# A nanobody against a muconolactone isomerase domain protein

The surface covered by this nanobody was mostly helical, a stretch of leucine, proline, phenylalanine and alanine bordered by polar and charged side chains. It belonged to a muconolactone isomerase domain-containing protein from Bacteroidota. All structures and effects on binding described here were computed, and none was measured.

Target sequence: MKRIIVDIVSNLDAIPNLQDLLPLEFAASLALKEKGVLENLFTKEDRMGAVLIFQDLELEQAKDAVSKLPLFDYFEKVEYFEVSKHF

Starting nanobody: QVKLEESGGGLVQAGRSLRLSCAASEHLSSFIFLGWFRQAPGKERESVAVIIWDGSFTSYADSVKGRFTISRDNAKKTLYLQMNSLKPEDTAVYYCAALSEESGFKWSWGQGTQVTVSS

Modelled complex:
């Protein structure tokens, strides 16, 4: 099964008004999960970003979805890994 | 329809502490985020602190960092705001809020509790 892992680097504690934006980020992510294209969302324990796992979409669609996230302007680096899930 | 009921507000001298409580009608795991907002006279309501439902992530407005602590007790269905080193500029009506998928990802609000900090 094809997956796209997205590694997001951002310093969450440096984002102005994070307390306003983070709930919106989670709401947007849950909407993607409801559509069946976002399998998992992880926040990094060091608060330096997140990891997303997409399914059932192409790389360009994943990039488009990420670009529409409320925190996108604060992402320092975004890397995409197309992977095969075996179990 | 979630119900949120704040308590613990009052008049307090600057430099002192208060703890606000918010009783929820549902288990806190029913929400995505919980938070405290405040509204001072003549100003817009602003977020003060938010916490994800499982407690793993918190975020604070810059004006309260290091002084205020948000926390929760899932067994009691209760959200807390510990407010230390209070300043006159913290004077506001404080609102408990919850964000859920059931509410269409809109904040549900409590009635508010007044906090007044005298110099």
């Amino acid at each position: 099964m094809k997956r796209i892992i997205v590694d997001i680097v951002s310093n969450l504690d440096a984002i102005p008004n994070l307390q306003d934006l983070l709930p919106l980020e989670f709401a947007a992510s849950l909407a993607l999960k409801e559509k069946g294209v976002l399998e998992n969302l992880f926040t990094k324990e060091d608060r330096m970003g997140a990891v997303l796992i997409f399914q059932d979409l192409e790389l360009e669609q994943a990039k488009d979805a990420v670009s529409k996230l409320p925190l996108f302007d604060y992402f320092e680096k975004v890397e995409y890994f197309e992977v095969s899930k075996h179990f | 329809q979630v119900k949120l009921e704040e308590s613990g507000g009052g008049l307090v001298q600057a430099g002192r502490s208060l703890r606000l409580s918010c009783a929820a009608s549902e288990h806190l795991s029913s929400f995505i985020f919980l938070g405290w907002f405040r509204q001072a006279p003549g100003k817009e309501r602003e977020s003060v602190a938010v916490i994800i439902w499982d407690g793993s992530f918190t975020s604070y407005a810059d004006s309260v960092k290091g002084r205020f602590t948000i926390s929760r007790d899932n067994a009691k269905k209760t959200l807390y705001l510990q407010m230390n080193s209070l300043k006159p500029e913290d004077t506001a009506v404080y609102y408990c809020a919850a964000l859920s998928e059931e509410s269409g990802f809109k904040w549900s609000w409590g009635q508010g509790t007044q906090v007044t900090v005298s110099s």

Residues are numbered sequentially along each chain, not by an antibody scheme. At the start, the binder's CDR1 lay against target L22, P23, F26 and L30. CDR2 reached from target F26 across to L12, L18, Q19 and the loop residue R47, while CDR3 covered P23, A27 and L30. Each variant carried one mutation and was compared with the template, the best design up to that point.

## 1. I52->F

With I52->F in CDR2, computed binding went up. Both the old isoleucine and the new phenylalanine rested against target F26, so the partner was unchanged. A flat aromatic ring probably offered that target ring a better matching surface than a branched chain did. This variant became the template.

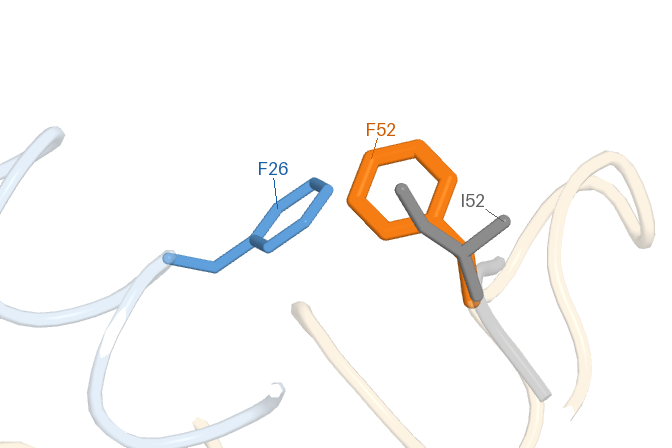
I52->F is shown beside target F26, with the old side chain gray, the new one orange and target residues blue. Dashes in these pictures mark polar contacts in a single prediction; only those that persist from model to model count as bonds in the text.

## 2. F52->M

The F52->M variant ranked lower. Methionine still reached target F26, but a flexible chain presumably made a poorer partner for it than a rigid ring, even though both are hydrophobic. The template kept F52.

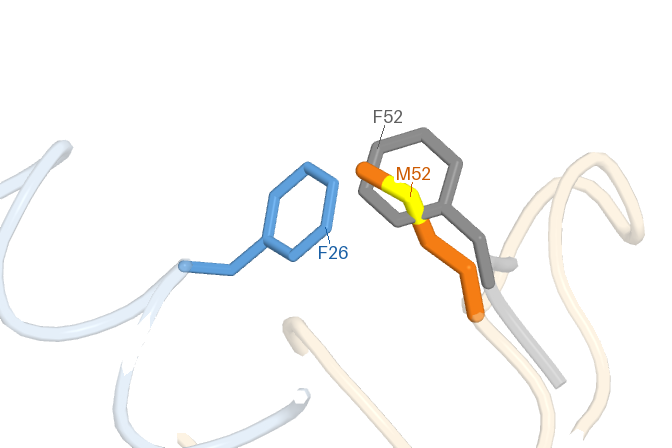
F52->M is shown with target F26.

## 3. S59->V

S59->V, in CDR2, left the ranking about where it was. Serine had touched target L18 and Q19 and hydrogen-bonded to the Q19 backbone. Valine kept the packing without the bond, which suggested that the bond was dispensable or that nonpolar contact made up for it. The mutation was not carried forward.

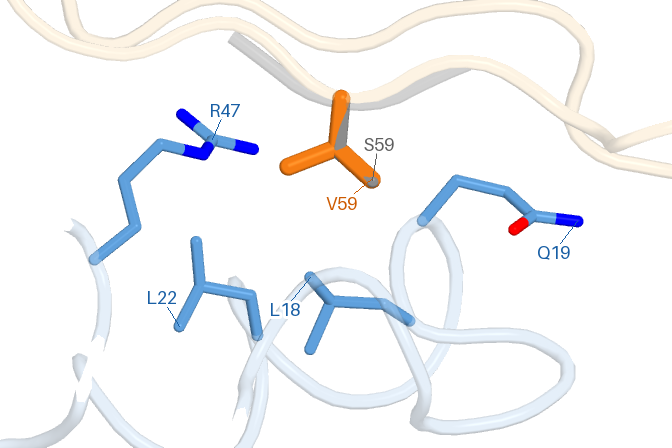
S59->V is shown among target L18, Q19, L22 and R47.

## 4. W107->Q

Computed binding fell sharply with W107->Q in CDR3. Tryptophan had lain against target P23, and with glutamine the binder could no longer be placed reliably. Proline rings pair well with aromatic faces, which glutamine lacks, although the tryptophan may also have supported the loop's shape. W107 stayed.

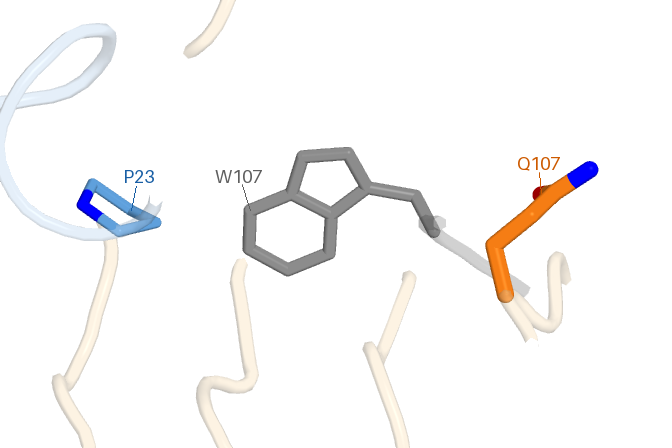
W107->Q is shown near target P23, with the variant laid onto the earlier design's pose.

## 5. F52->E

F52->E ranked far worse than the template. Where phenylalanine had sat against target F26, glutamate only grazed it. The mutation removed a ring and put a charge beside a nonpolar surface, and both probably contributed. It was discarded.

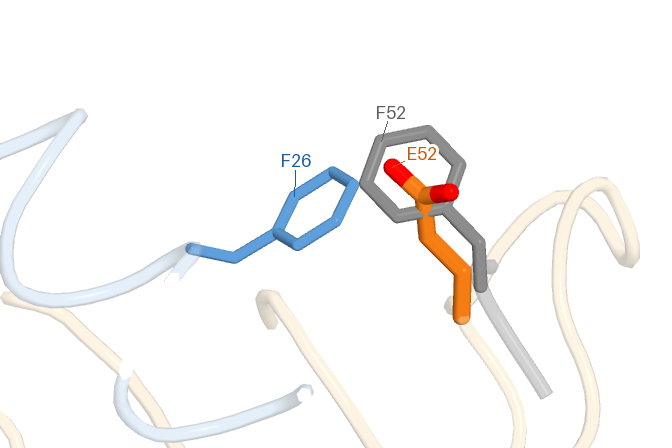
F52->E is shown next to target F26.

## 6. F33->Y

The CDR1 mutation F33->Y sent computed binding steeply down. Phenylalanine had nestled among target L22, P23 and F26, whereas the tyrosine variant had no dependable predicted placement. The added hydroxyl may have lacked room or a hydrogen-bonding partner in that nonpolar site. F33 was retained.

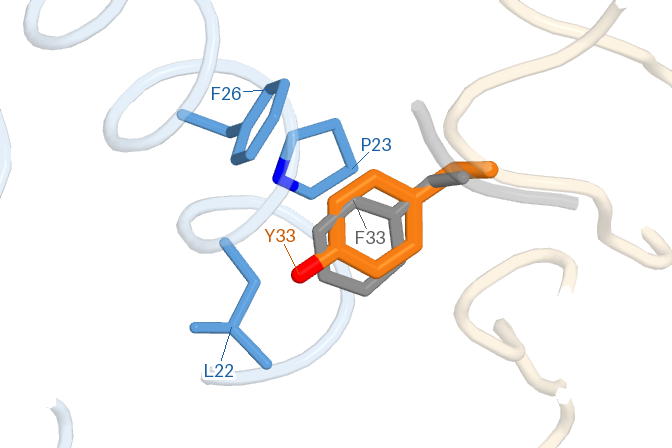
F33->Y is shown with target L22, P23 and F26.

## 7. F57->L

F57->L, in CDR2, ranked far higher. In the template, phenylalanine had contacted target L12, L22 and R47. Leucine kept L22, gave up L12 and R47, and met F26. A smaller aliphatic side chain plausibly fitted beside L22 more comfortably than the ring had. The new template carried F52 and L57.

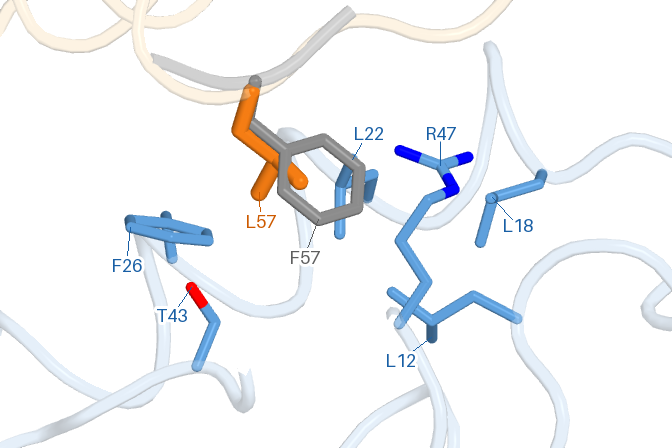
F57->L is shown among target L12, L18, L22, F26, T43 and R47.

## 8. V50->S

Computed binding went down with V50->S in CDR2. Valine had covered target Q19 and P23, while serine left P23 and stayed against Q19, hydrogen-bonding to its backbone. Elsewhere, the binder's framework residue S47 traded its bond to target D20 for a backbone hydrogen bond with Q19, and binder F105 gained contact with target A31. The new interactions apparently did not repay the lost proline cover and D20 bond, and V50 remained.

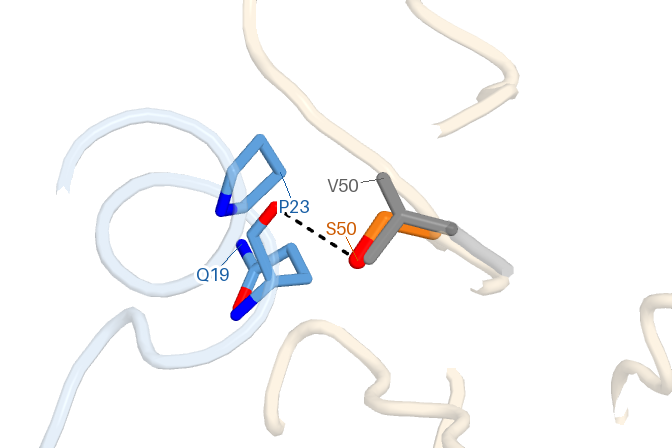
V50->S is shown beside target Q19 and P23.

## 9. F105->L

In CDR3, F105->L made no clear difference to computed binding. Phenylalanine had spanned target A27 and L30, and leucine reached only A27. The ring's contact with L30 therefore seemed to matter little. The template was unchanged.

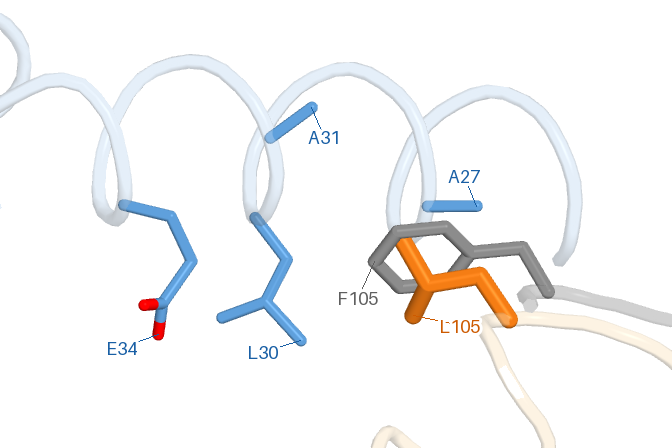
F105->L is shown with target A27, L30, A31 and E34.

## 10. F105->Y

F105->Y ranked about level with the template. Tyrosine preserved the contacts with target A27 and L30 and added a hydrogen bond to target E34. Such a bond may gain little if water can satisfy both partners equally well. F105 was kept.

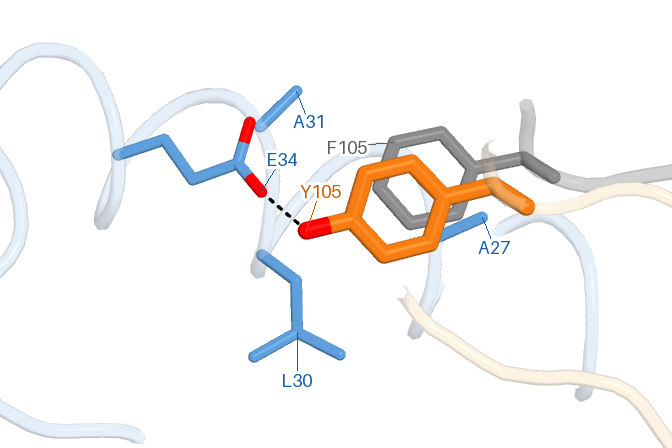
F105->Y is shown near target A27, L30, A31 and E34.

## 11. S59->A

The S59->A variant ranked better. Alanine stayed against target L18 and Q19 but lost serine's hydrogen bond to the Q19 backbone. Valine had made the same contacts on an earlier template without a gain, so the contacts alone did not explain the result. A very small nonpolar group may simply have fitted closest to the helix. A59 joined F52 and L57 in the template.

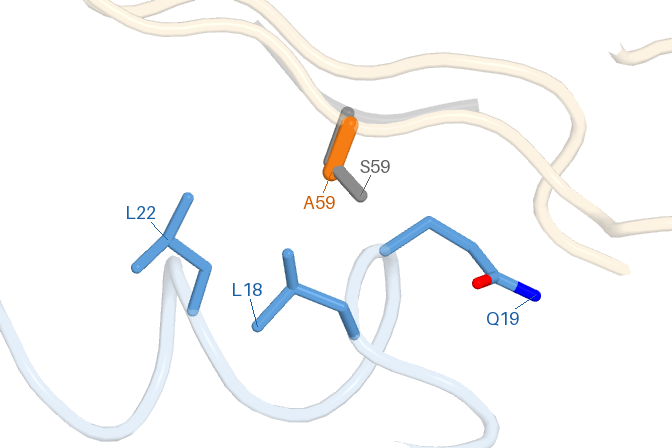
S59->A is shown with target L18, Q19 and L22.

## 12. F105->L

Repeated on the template containing A59, F105->L left computed binding essentially unchanged. Leucine again held target A27 and lost L30, although binder E101 now leaned against L30. The position appeared tolerant on both templates, and the mutation was not adopted.

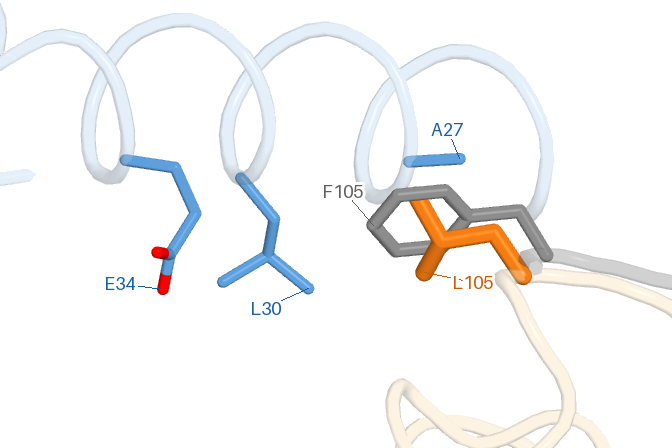
F105->L is shown beside target A27, L30 and E34.

## 13. L57->S

L57->S lowered computed binding. Leucine had been in contact with target L22 and F26, but serine only brushed those residues and T43. Binder I32, in CDR1, also lost its contact with target F26. Serine was probably too small and polar to fill the space, and L57 stayed.

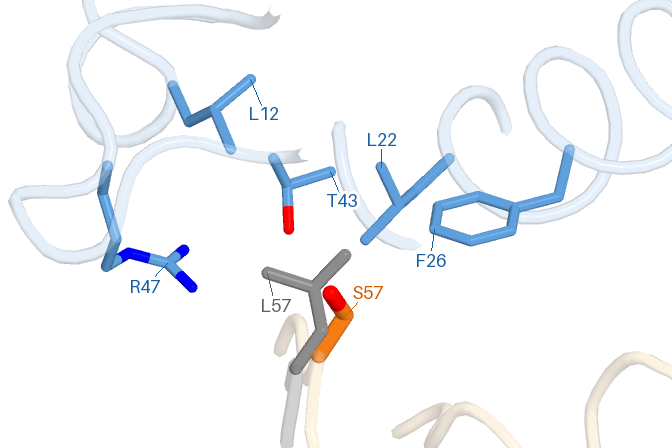
L57->S is shown among target L12, L22, F26, T43 and R47.

## 14. F33->L

With F33->L, the design ranked worse. Leucine retained target P23 and F26 but no longer reached L22, and binder V50 lost its contact with P23. Together with the tyrosine result, this suggested a site closely matched to phenylalanine in both size and polarity. F33 remained in the template.

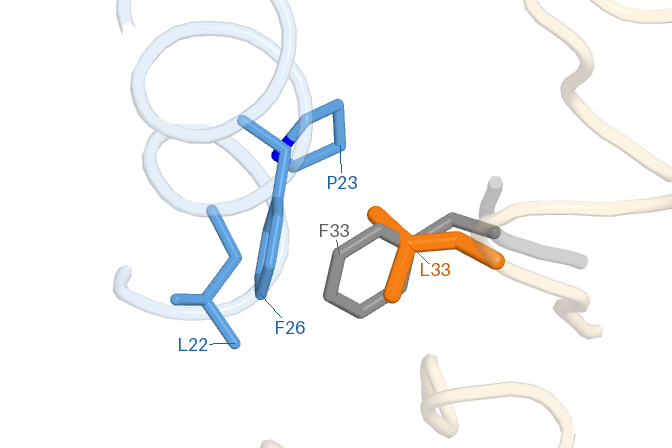
F33->L is shown with target L22, P23 and F26.

## 15. E102->A

Computed binding held steady after E102->A in CDR3. Neither glutamate nor alanine made a persistent contact with the target, so removing the charge had little at the interface to act on. The mutation was left out.

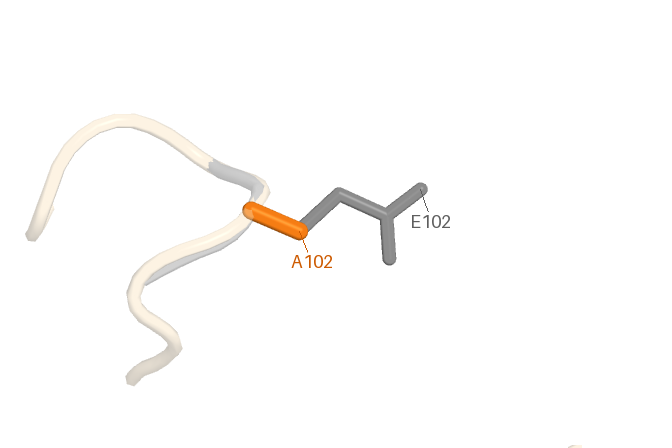
E102->A is shown with no target residue close enough to be drawn.

## 16. L57->I

L57->I ranked much the same as the template. Isoleucine kept target L22 and exchanged F26 for T43, while binder I32 also lost F26. Because these losses carried no clear penalty, medium aliphatic bulk beside L22 seemed a better explanation of this position than contact with F26. The template kept leucine.

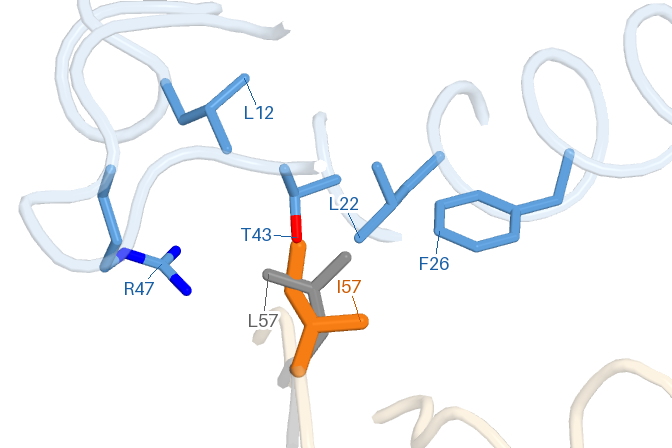
L57->I is shown among target L12, L22, F26, T43 and R47.

## 17. F52->R

F52->R brought a large drop in computed binding. The contact with target F26 disappeared, arginine found no lasting partner, and the binder shifted on the target. Given the glutamate result, this nonpolar site appeared unsuited to a charge of either sign. F52 was retained.

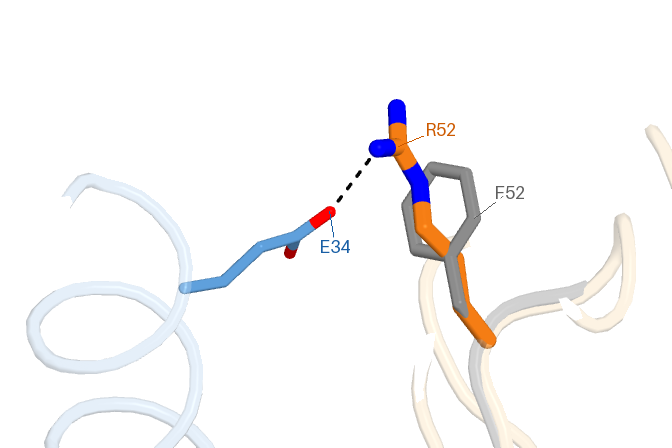
F52->R is shown with target E34, with the old binder laid onto the new pose.

## 18. T58->Q

The ranking hardly moved with T58->Q in CDR2. Both residues hydrogen-bonded to target R47 through their backbone, an interaction that need not depend on the side chain. T58 stayed.

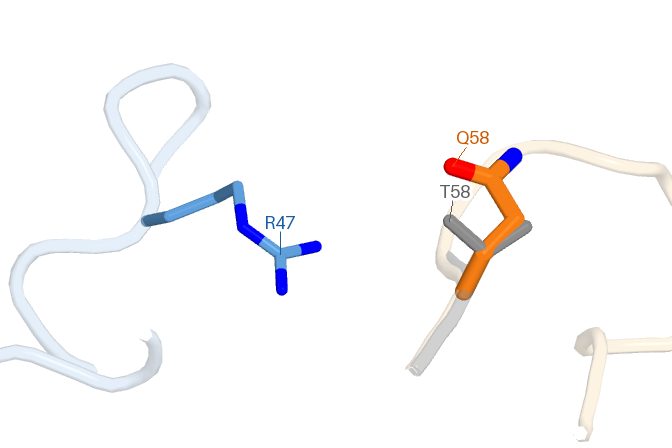
T58->Q is shown next to target R47.

## The final design

The best design combined I52->F, F57->L and S59->A, all in CDR2. It ranked far better than the starting nanobody, and its interface was predicted with confidence.

Final nanobody: QVKLEESGGGLVQAGRSLRLSCAASEHLSSFIFLGWFRQAPGKERESVAVIFWDGSLTAYADSVKGRFTISRDNAKKTLYLQMNSLKPEDTAVYYCAALSEESGFKWSWGQGTQVTVSS

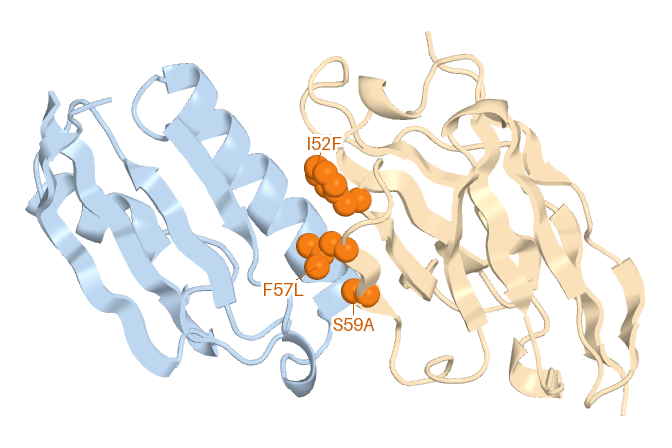
The whole final complex is shown with the target pale blue, the binder pale orange and the side chains that differ from the start as orange spheres.

## What this target wants from a binder

The predictions favored close, nonpolar coverage of target L22, P23 and F26. On the binder, that meant phenylalanine at 33 contacting this whole patch, phenylalanine at 52 against F26, and valine at 50 and tryptophan at 107 against P23. Position 57 did best with leucine or isoleucine beside target L22, and position 59 with alanine against target L18 and Q19.

Binder positions 58, 102 and 105 tolerated the substitutions tried, with no predicted gain. Binder I32 and L99 also contacted the hydrophobic surface, and E101 sat near the like-charged target E34, but none of these was mutated, so their preferences remained unknown.

The predictions disfavored charge or methionine at 52, tyrosine or leucine at 33, glutamine at 107, serine at 50, and either phenylalanine or serine at 57. New hydrogen bonds from positions 50 and 105 brought no computed advantage, so the predictions favored fitting the shape of the hydrophobic helix face over adding polar contacts around it.